# Mutations in a helical minibinder against a Sesamum S-protein homolog

Target, an S-protein homolog from Sesamum: MSPPKFFHTCLPFLLLSVLLQTNPSQQLDCVFTPQFTVRVTNNLPLYTGPLRLHCASKDDDLGFHSISLFGEFKWSFCDRFVGDTLFFCHLWWDARNGTKTKQFDVFKSEWSPRCVSRVCNWAANEDGVYFTGYNPPQQWQKRYNWENEAI

Starting minibinder, 69 residues: MKKLVKEMGFNEEEIEEMRIWVLTRAIELAIEMKQSGALKGKSDDKIYMQYKKNIKIAFDEYLRLKAEQ

The predicted pose of the binder on its target:
């Protein structure tokens, strides 16, 4: 069996086994699709106040939160069976020279395989917003620069 | 989704049977597509989205077959 044919014959079974796994702690509505978790971590410098965030989807407003240094905010959901799941967040924090802000998608069905652990990890660092799909987090990649809040 | 299929009149046992059937059928569709070359060159992102489409196709097929009985 060549690697390509072995990969071809095994890929559907791997997908089936992943989707058939039960996750009873947090997944009550995932009949056909996997559960994902989004985690946002505050890695800002010690001199800053809290990281502020507001996250939502079309159907859910997760509210406003303040995350202390090295703290986190996380939630779990089923990827939508019909249509695309989209969560977006607005992050902001007070830097020495003004408020830094960024609004971006923290989860989309289209790129959900990039959350290889089924955990989409985001971190606010002084120089930008970082992402990794590994859990525990490793191989962080900078995805966004901060923007300055208009006066 | 679980609430939606319960509103259609399926109980817990029937939902699990449906889940197994639908996911199995979606995988069969994916195998056929891979063997035909339809997935060649597609990224993991695109393959996942195609798999979700296959689940929808299989779900609609399941409901159609159920209604015929």
């Amino acid at each position: 069996m060549s690697p390509p044919k072995f990969f071809h014959t095994c890929l559907p079974f791997l997908l089936l086994s992943v989707l058939l796994q039960t996750n009873p702690s947090q997944q009550l509505d995932c009949v056909f699709t996997p559960q994902f978790t989004v985690r946002v971590t505050n890695n800002l410098p010690l001199y800053t106040g809290p990281l502020r965030l507001h996250c939502a989807s079309k159907d859910d407003d997760l509210g406003f939160h303040s995350i202390s240094l090295f703290g986190e905010f996380k939630w779990s959901f089923c990827d939508r069976f019909v249509g695309d799941t989209l969560f977006f967040c607005h992050l902001w924090w007070d830097a020495r020279n003004g408020t830094k802000t960024k609004q971006f998608d923290v989860f989309k069905s289209e790129w959900s395989p990039r959350c290889v652990s089924r955990v989409c990890n985001w971190a606010a660092n002084e120089d930008g917003v970082y992402f990794t799909g590994y859990n525990p987090p490793q191989q962080w990649q900078k995805r966004y620069n901060w923007e300055n809040e208009a006066i | 989704m679980k609430k939606l299929v319960k509103e259609m009149g399926f109980n817990e046992e029937e939902i699990e049977e449906m889940r197994i059937w639908v996911l199995t059928r979606a995988i069969e569709l994916a195998i056929e597509m891979k063997q035909s070359g339809a997935l060649k060159g597609k990224s993991d992102d695109k393959i996942y989205m195609q798999y979700k489409k296959n689940i929808k196709i299989a779900f609609d097929e399941y409901l159609r077959l159920k209604a015929e009985q």

The site centred on two target loops, one carrying V31, F32 and P34 and the other running from D79 to G83. The binder's N-terminus and its second and third helices gathered around target V31, F32 and F81. Helix 3 also reached target D79 and the stretch from S109 to R114, while helix 2 lay against a hydrophobic target segment from P12 to L20.

Nothing was measured in the laboratory: all structures and effects on binding were computed. Each design was made from the best design so far and compared with it.

## K52A

The K52A variant was predicted to bind the target far worse. In helix 3 of the binder, K52 had formed a salt bridge with target D79 and hydrogen bonds to S109 and the backbone of R80 and G83. Alanine can supply none of these, and the variant could not be placed reliably on the target, suggesting that the lysine was a polar anchor. K52 was kept.

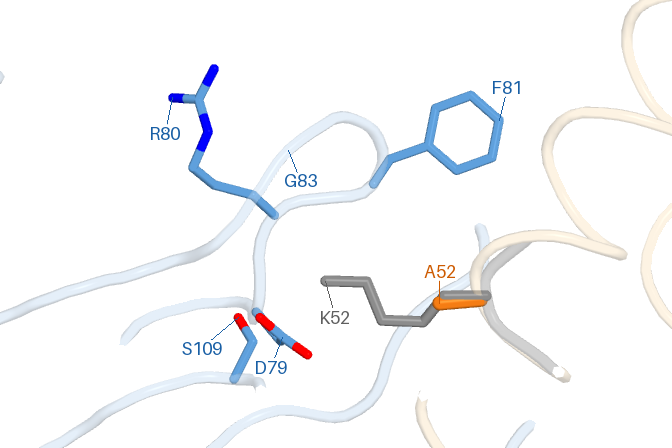
K52A laid onto the earlier design's pose, with the old side chain gray, the new one orange and target D79, R80, F81, G83 and S109 blue. Throughout, dashed lines are the polar contacts of just the one model drawn; the text follows the consensus of the predictions, so the two can differ.

## K52N

K52N amounted to a large downgrade in predicted binding, and no dependable binding arrangement emerged. Asparagine can donate hydrogen bonds, but it is short and neutral. Together with the alanine result, this implied that the site around target D79 needed lysine's reach, its charge or both. The mutation was dropped.

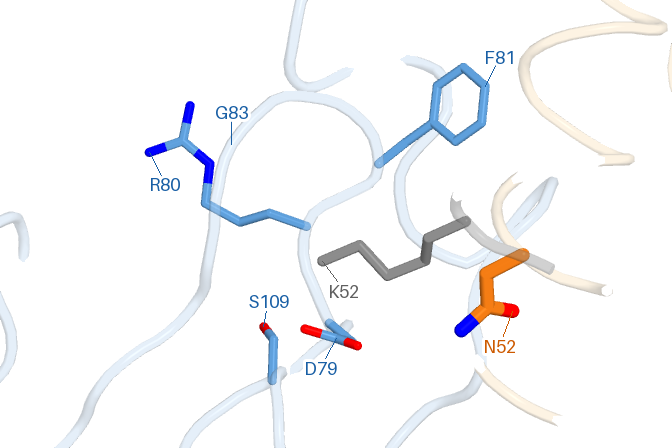
K52N beside target D79, R80, F81, G83 and S109.

## K34R

K34R left predicted binding about unchanged. Binder K34, in helix 2, had no consistent contact with the target, and arginine only grazed target L11 as the binder shifted. Exchanging two long, positive side chains at the margin apparently mattered little. The starting design remained the best design so far.

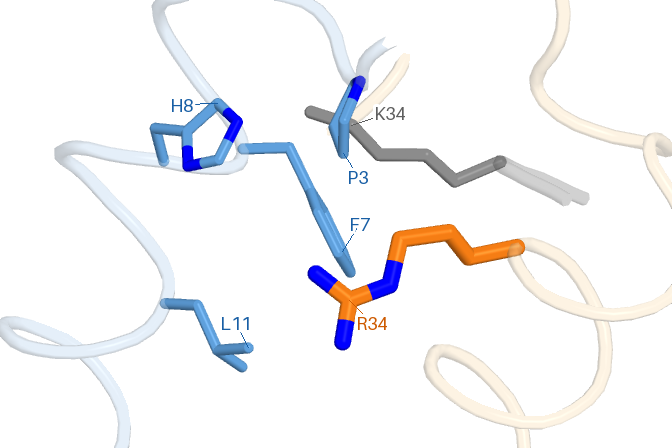
K34R with target P3, F7, H8 and L11.

## I27M, I31V and D45W

In the variant combining I27M, I31V and D45W, predicted recognition of the target was poorer. In helix 2, binder I27 had rested on target P12, L15 and L16, and binder I31 on P12. In helix 3, binder D45 had lain against target E110 and W111 and formed a salt bridge with R114. Tryptophan cannot make that bridge, but the variant's placement was uncertain and no single mutation could be blamed. All three were discarded.

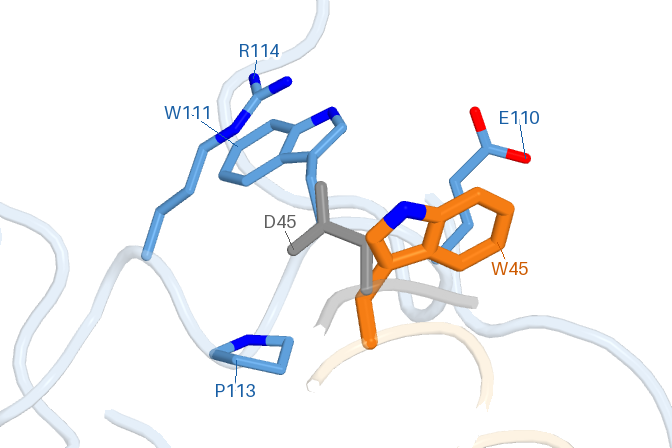
D45W near target E110, W111, P113 and R114.

## R19I

The R19I variant was expected to bind much more weakly. Binder R19, in helix 2, had leaned on target L20 and V31, and with isoleucine the complex was no longer well defined. Although both neighbours were hydrophobic, a short, branched side chain seemed a poor substitute for a long, flexible one with a polar tip. R19 stayed.

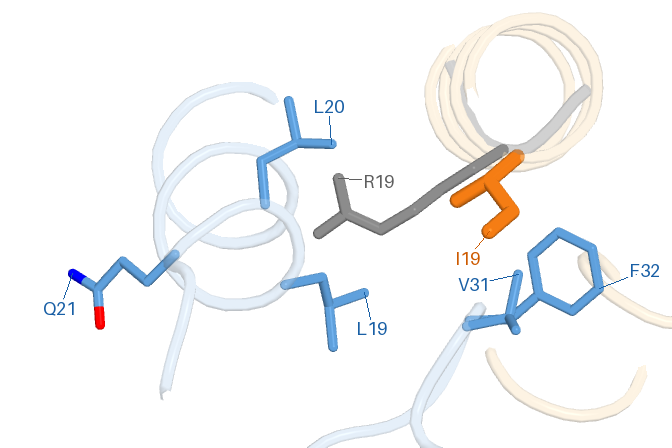
R19I laid onto the earlier design's pose, with target L19, L20, Q21, V31 and F32.

## M8L, M49R and Y51F

Together, M8L, M49R and Y51F were a downgrade to modelled binding. Binder position 8, in helix 1, made no lasting contact before or after. In helix 3, M49R traded packing against target S109 and E110 for a salt bridge with D84, and Y51F lost contact with target L19.

The binder also moved: its M1 gained target D29 and C30, while its K2 left target V31 and its K56 left target F81. The new salt bridge apparently did not offset the losses, and the set was rejected.

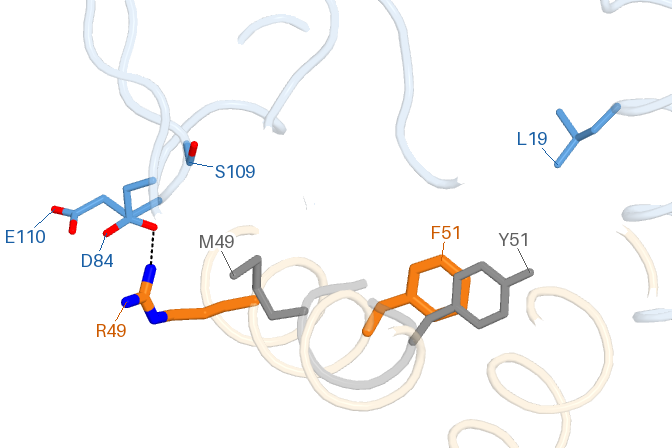
M49R and Y51F with target L19, D84, S109 and E110.

## I27K, D45E and Y51F

The combination of I27K, D45E and Y51F greatly weakened predicted binding and gave no trustworthy pose. I27K put a charge where the binder had met target P12, L15 and L16. D45E lengthened the side chain paired with target R114, and Y51F removed a hydroxyl from the ring beside target L19. A charge on a hydrophobic patch was a plausible cause, but it was not tested alone. None was retained.

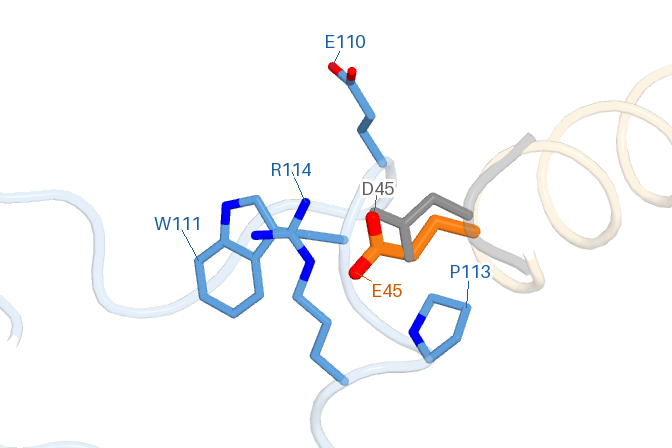
D45E laid onto the earlier design's pose, with target E110, W111, P113 and R114.

## M1Q

In the M1Q variant, computed recognition of the target was better. At the binder's N-terminus, methionine had nestled against target V31, F32 and F81. Glutamine still touched V31 and F81, and added hydrogen bonds to target T33 and the backbone of V31, F32 and D79. Its amide probably suited the exposed backbone of these loops. The pose shifted, and binder I27 lost target L16. This became the best design so far.

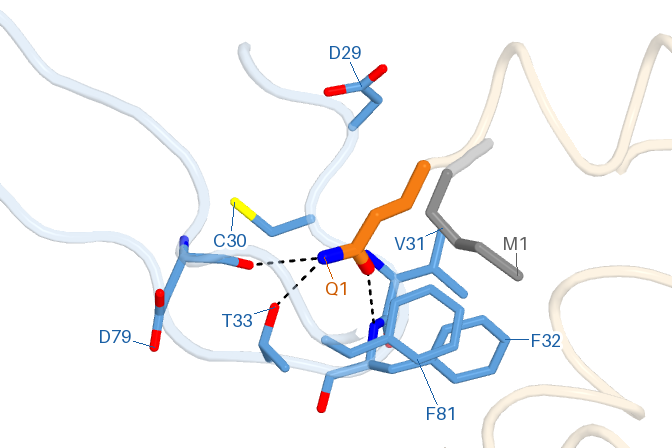
M1Q among target V31, F32, T33, D79 and F81.

## Y48I

The Y48I variant was predicted to bind far less well. Binder Y48, in helix 3, had packed against target P34 and P113 while hydrogen bonding to D79. Aromatic rings sit well against proline, and isoleucine offers neither the ring nor the hydroxyl. Either loss might explain why no convincing complex formed. Y48 was kept.

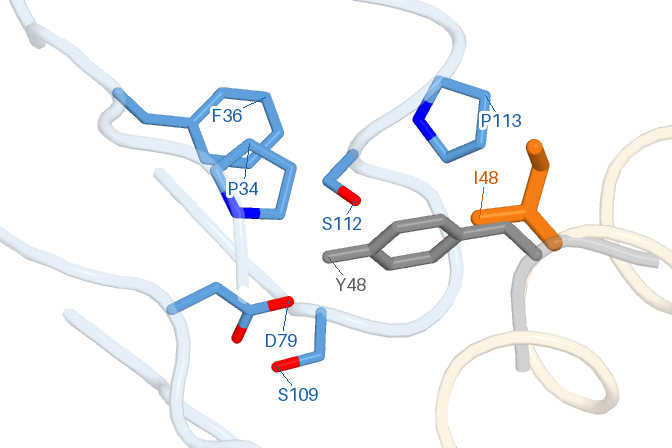
Y48I laid onto the earlier design's pose, with target P34, F36, D79 and P113.

## M18F

M18F was roughly neutral for predicted binding. Both side chains at this helix 2 position rested on target F32, and in the variant binder V5 also reached F32. The position seemed to accept an aromatic ring without profiting from it, so the M1Q design remained the best design so far.

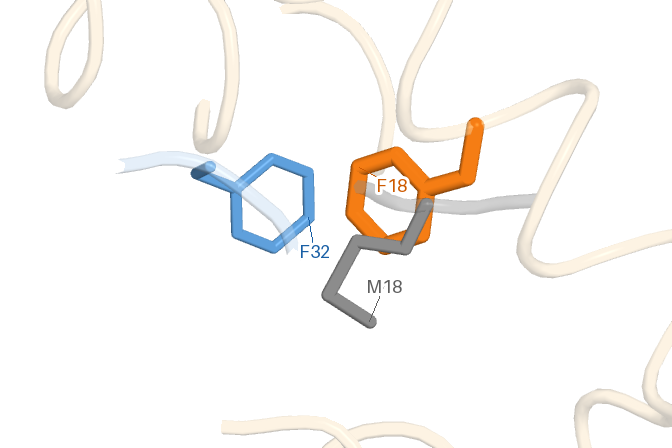
M18F next to target F32.

## I31D and I55L

I31D and I55L together strengthened predicted binding. In the M1Q design, binder I31 no longer had a stable target contact, whereas aspartate there touched target T9. In helix 3, binder L55 met target F32 and F81, as isoleucine had. Binder K52 lost its hydrogen bond to target S109.

Leucine may have fitted the two rings better, or aspartate may have suited the interface edge, but the contacts did not settle this. Both mutations were carried forward.

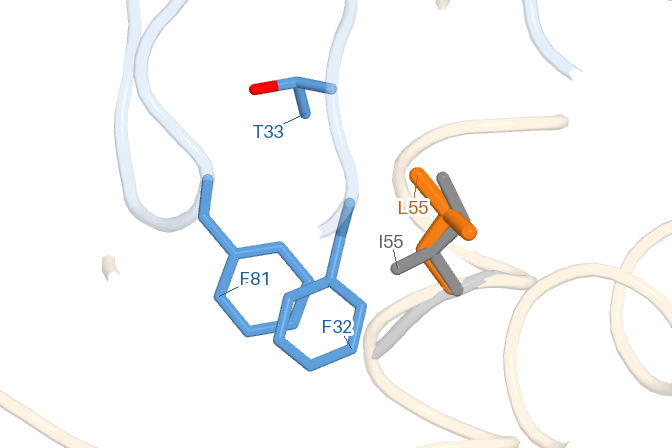
I55L with the old binder laid onto the new pose, beside target F32, T33 and F81.

## V22W

In the V22W variant, predicted recognition was far poorer. Binder V22, in helix 2, had sat directly against target F32, and with tryptophan the binder found no reliable position. The large indole probably overfilled a space suited to a small hydrophobic residue. V22 was retained.

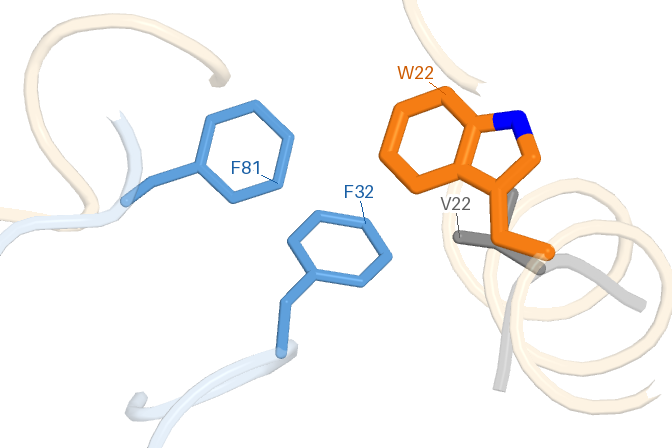
V22W beside target F32 and F81.

## R19W

The R19W variant bound far worse in the prediction. In the best design so far, binder R19 both touched target V31 and hydrogen bonded to its backbone. Tryptophan spread over target L19, V31 and F32 but lacked that bond. Binder K52 gained a salt bridge with target D84, while binder I15 and Y51 lost target V31 and V18, respectively.

As with R19I, hydrophobic surface seemed unable to replace arginine's flexible, polar side chain. The mutation was rejected.

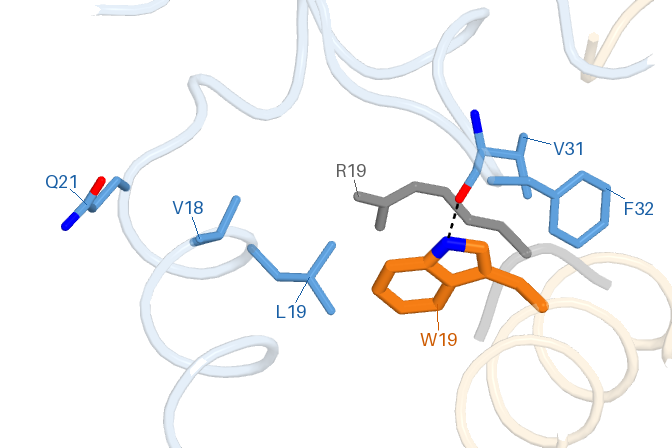
R19W with target V18, L19, Q21, V31 and F32.

## Q1M, A30L and A67K

Taken together, Q1M, A30L and A67K were an upgrade to computed binding. Restoring binder M1 gave up glutamine's hydrogen bonds and recovered the original packing against target V31, F32 and F81. Binder positions 30 (helix 2) and 67 (helix 3) had no persistent target contact before or after, and binder I15 and Y51 lost target V31 and V18, respectively.

These contacts did not explain the gain, and the grouped result did not show that methionine was better than glutamine. All three mutations were carried forward.

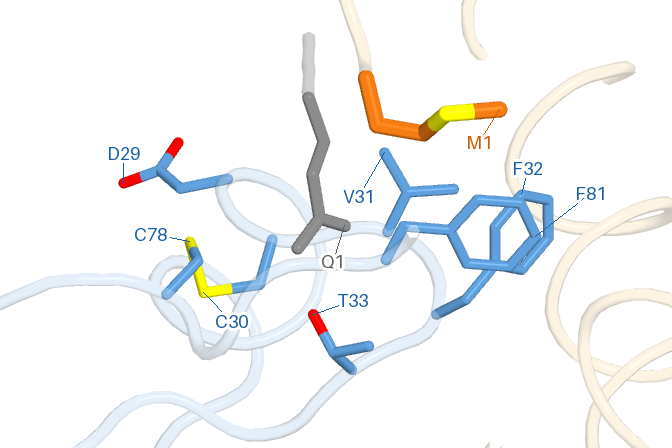
Q1M among target V31, F32, T33 and F81.

## L23E, Y48I and F59L

L23E, Y48I and F59L sharply weakened modelled binding, leaving the pose unresolved. L23E put a charge on helix 2 where leucine had met target F32. Y48I again removed the tyrosine that engaged target P34, P113 and D79, and F59L took a helix 3 ring away from target F32 and F81. Y48I had been very damaging alone and may have sufficed here, so the cost of the other two was unknown. The set was discarded.

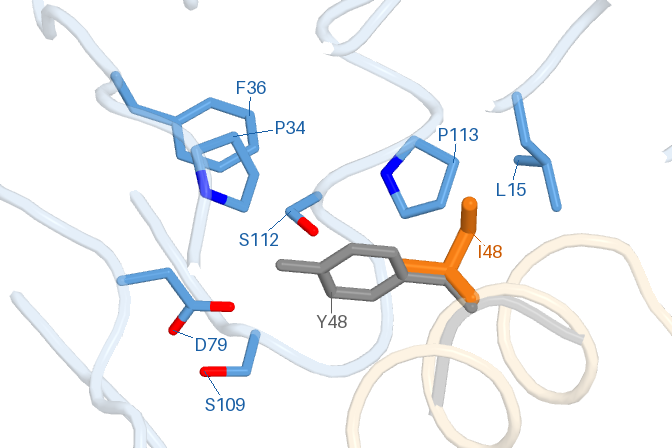
Y48I laid onto the earlier design's pose, near target P34, F36, D79 and P113.

## V5L

In the V5L variant, predicted recognition of the target was better. Binder V5, in helix 1, had made no regular contact, whereas leucine reached target F32, with a shift in pose. The extra carbon probably extended the hydrophobic enclosure around that ring. This became the best design so far.

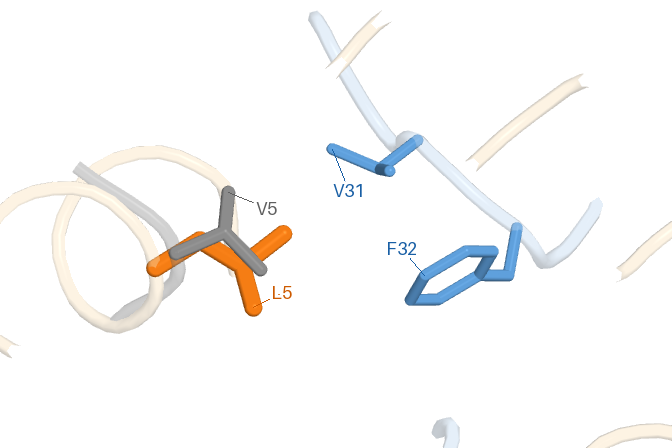
V5L beside target V31 and F32.

## I15F and F59G

The variant with I15F and F59G was predicted to bind much worse. In helix 2, binder I15 had only brushed target V31, and phenylalanine made fuller contact. However, glycine at binder position 59 lost target F32 and F81, and binder L5 also came away from F32. Removing the ring and placing a flexible glycine in a helix was the likelier cause, although neither mutation was tested alone. Both were dropped.

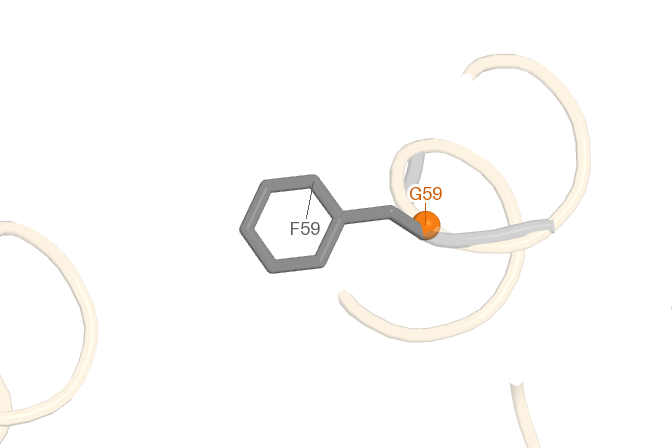
F59G with the old binder laid onto the new pose.

## The resulting design

The best design overall was the one obtained with V5L: MKKLLKEMGFNEEEIEEMRIWVLTRAIELLDEMKQSGALKGKSDDKIYMQYKKNLKIAFDEYLRLKKEQ

It differed from the start by V5L, A30L, I31D, I55L and A67K, with position 1 back to methionine. It was predicted to bind far better than the starting design, and its interface was modelled with confidence.

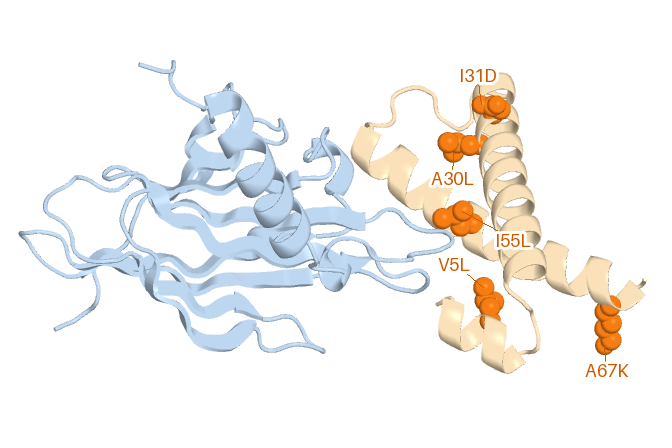
The whole final complex, with the target pale blue, the binder pale orange and the side chains that differ from the start as orange spheres.

## What the predictions favored

The predictions favored a close hydrophobic enclosure of target F32 and F81. Binder M1 and F59 touched both rings, while binder L5, M18, V22 and L23 surrounded F32. Size mattered by position: leucine improved on valine at 5, methionine and phenylalanine were comparable at 18, and valine was far better than tryptophan at 22. Position 1 accommodated either methionine's packing or glutamine's hydrogen bonds.

Beside this patch, the predictions favored specific polar side chains: lysine at 52 for target D79 and the nearby backbone, tyrosine at 48 for target P34, P113 and D79, and arginine at 19 for the backbone of target V31. Binder D45 kept its salt bridge with target R114, although its contribution was never isolated.

The clearest changes to avoid were shorter, neutral residues at 52, hydrophobic replacements at 19, isoleucine at 48 and great bulk at 22. Grouped mutations argued more tentatively against charges at 23 and 27 and against losing the aromatic ring at 59.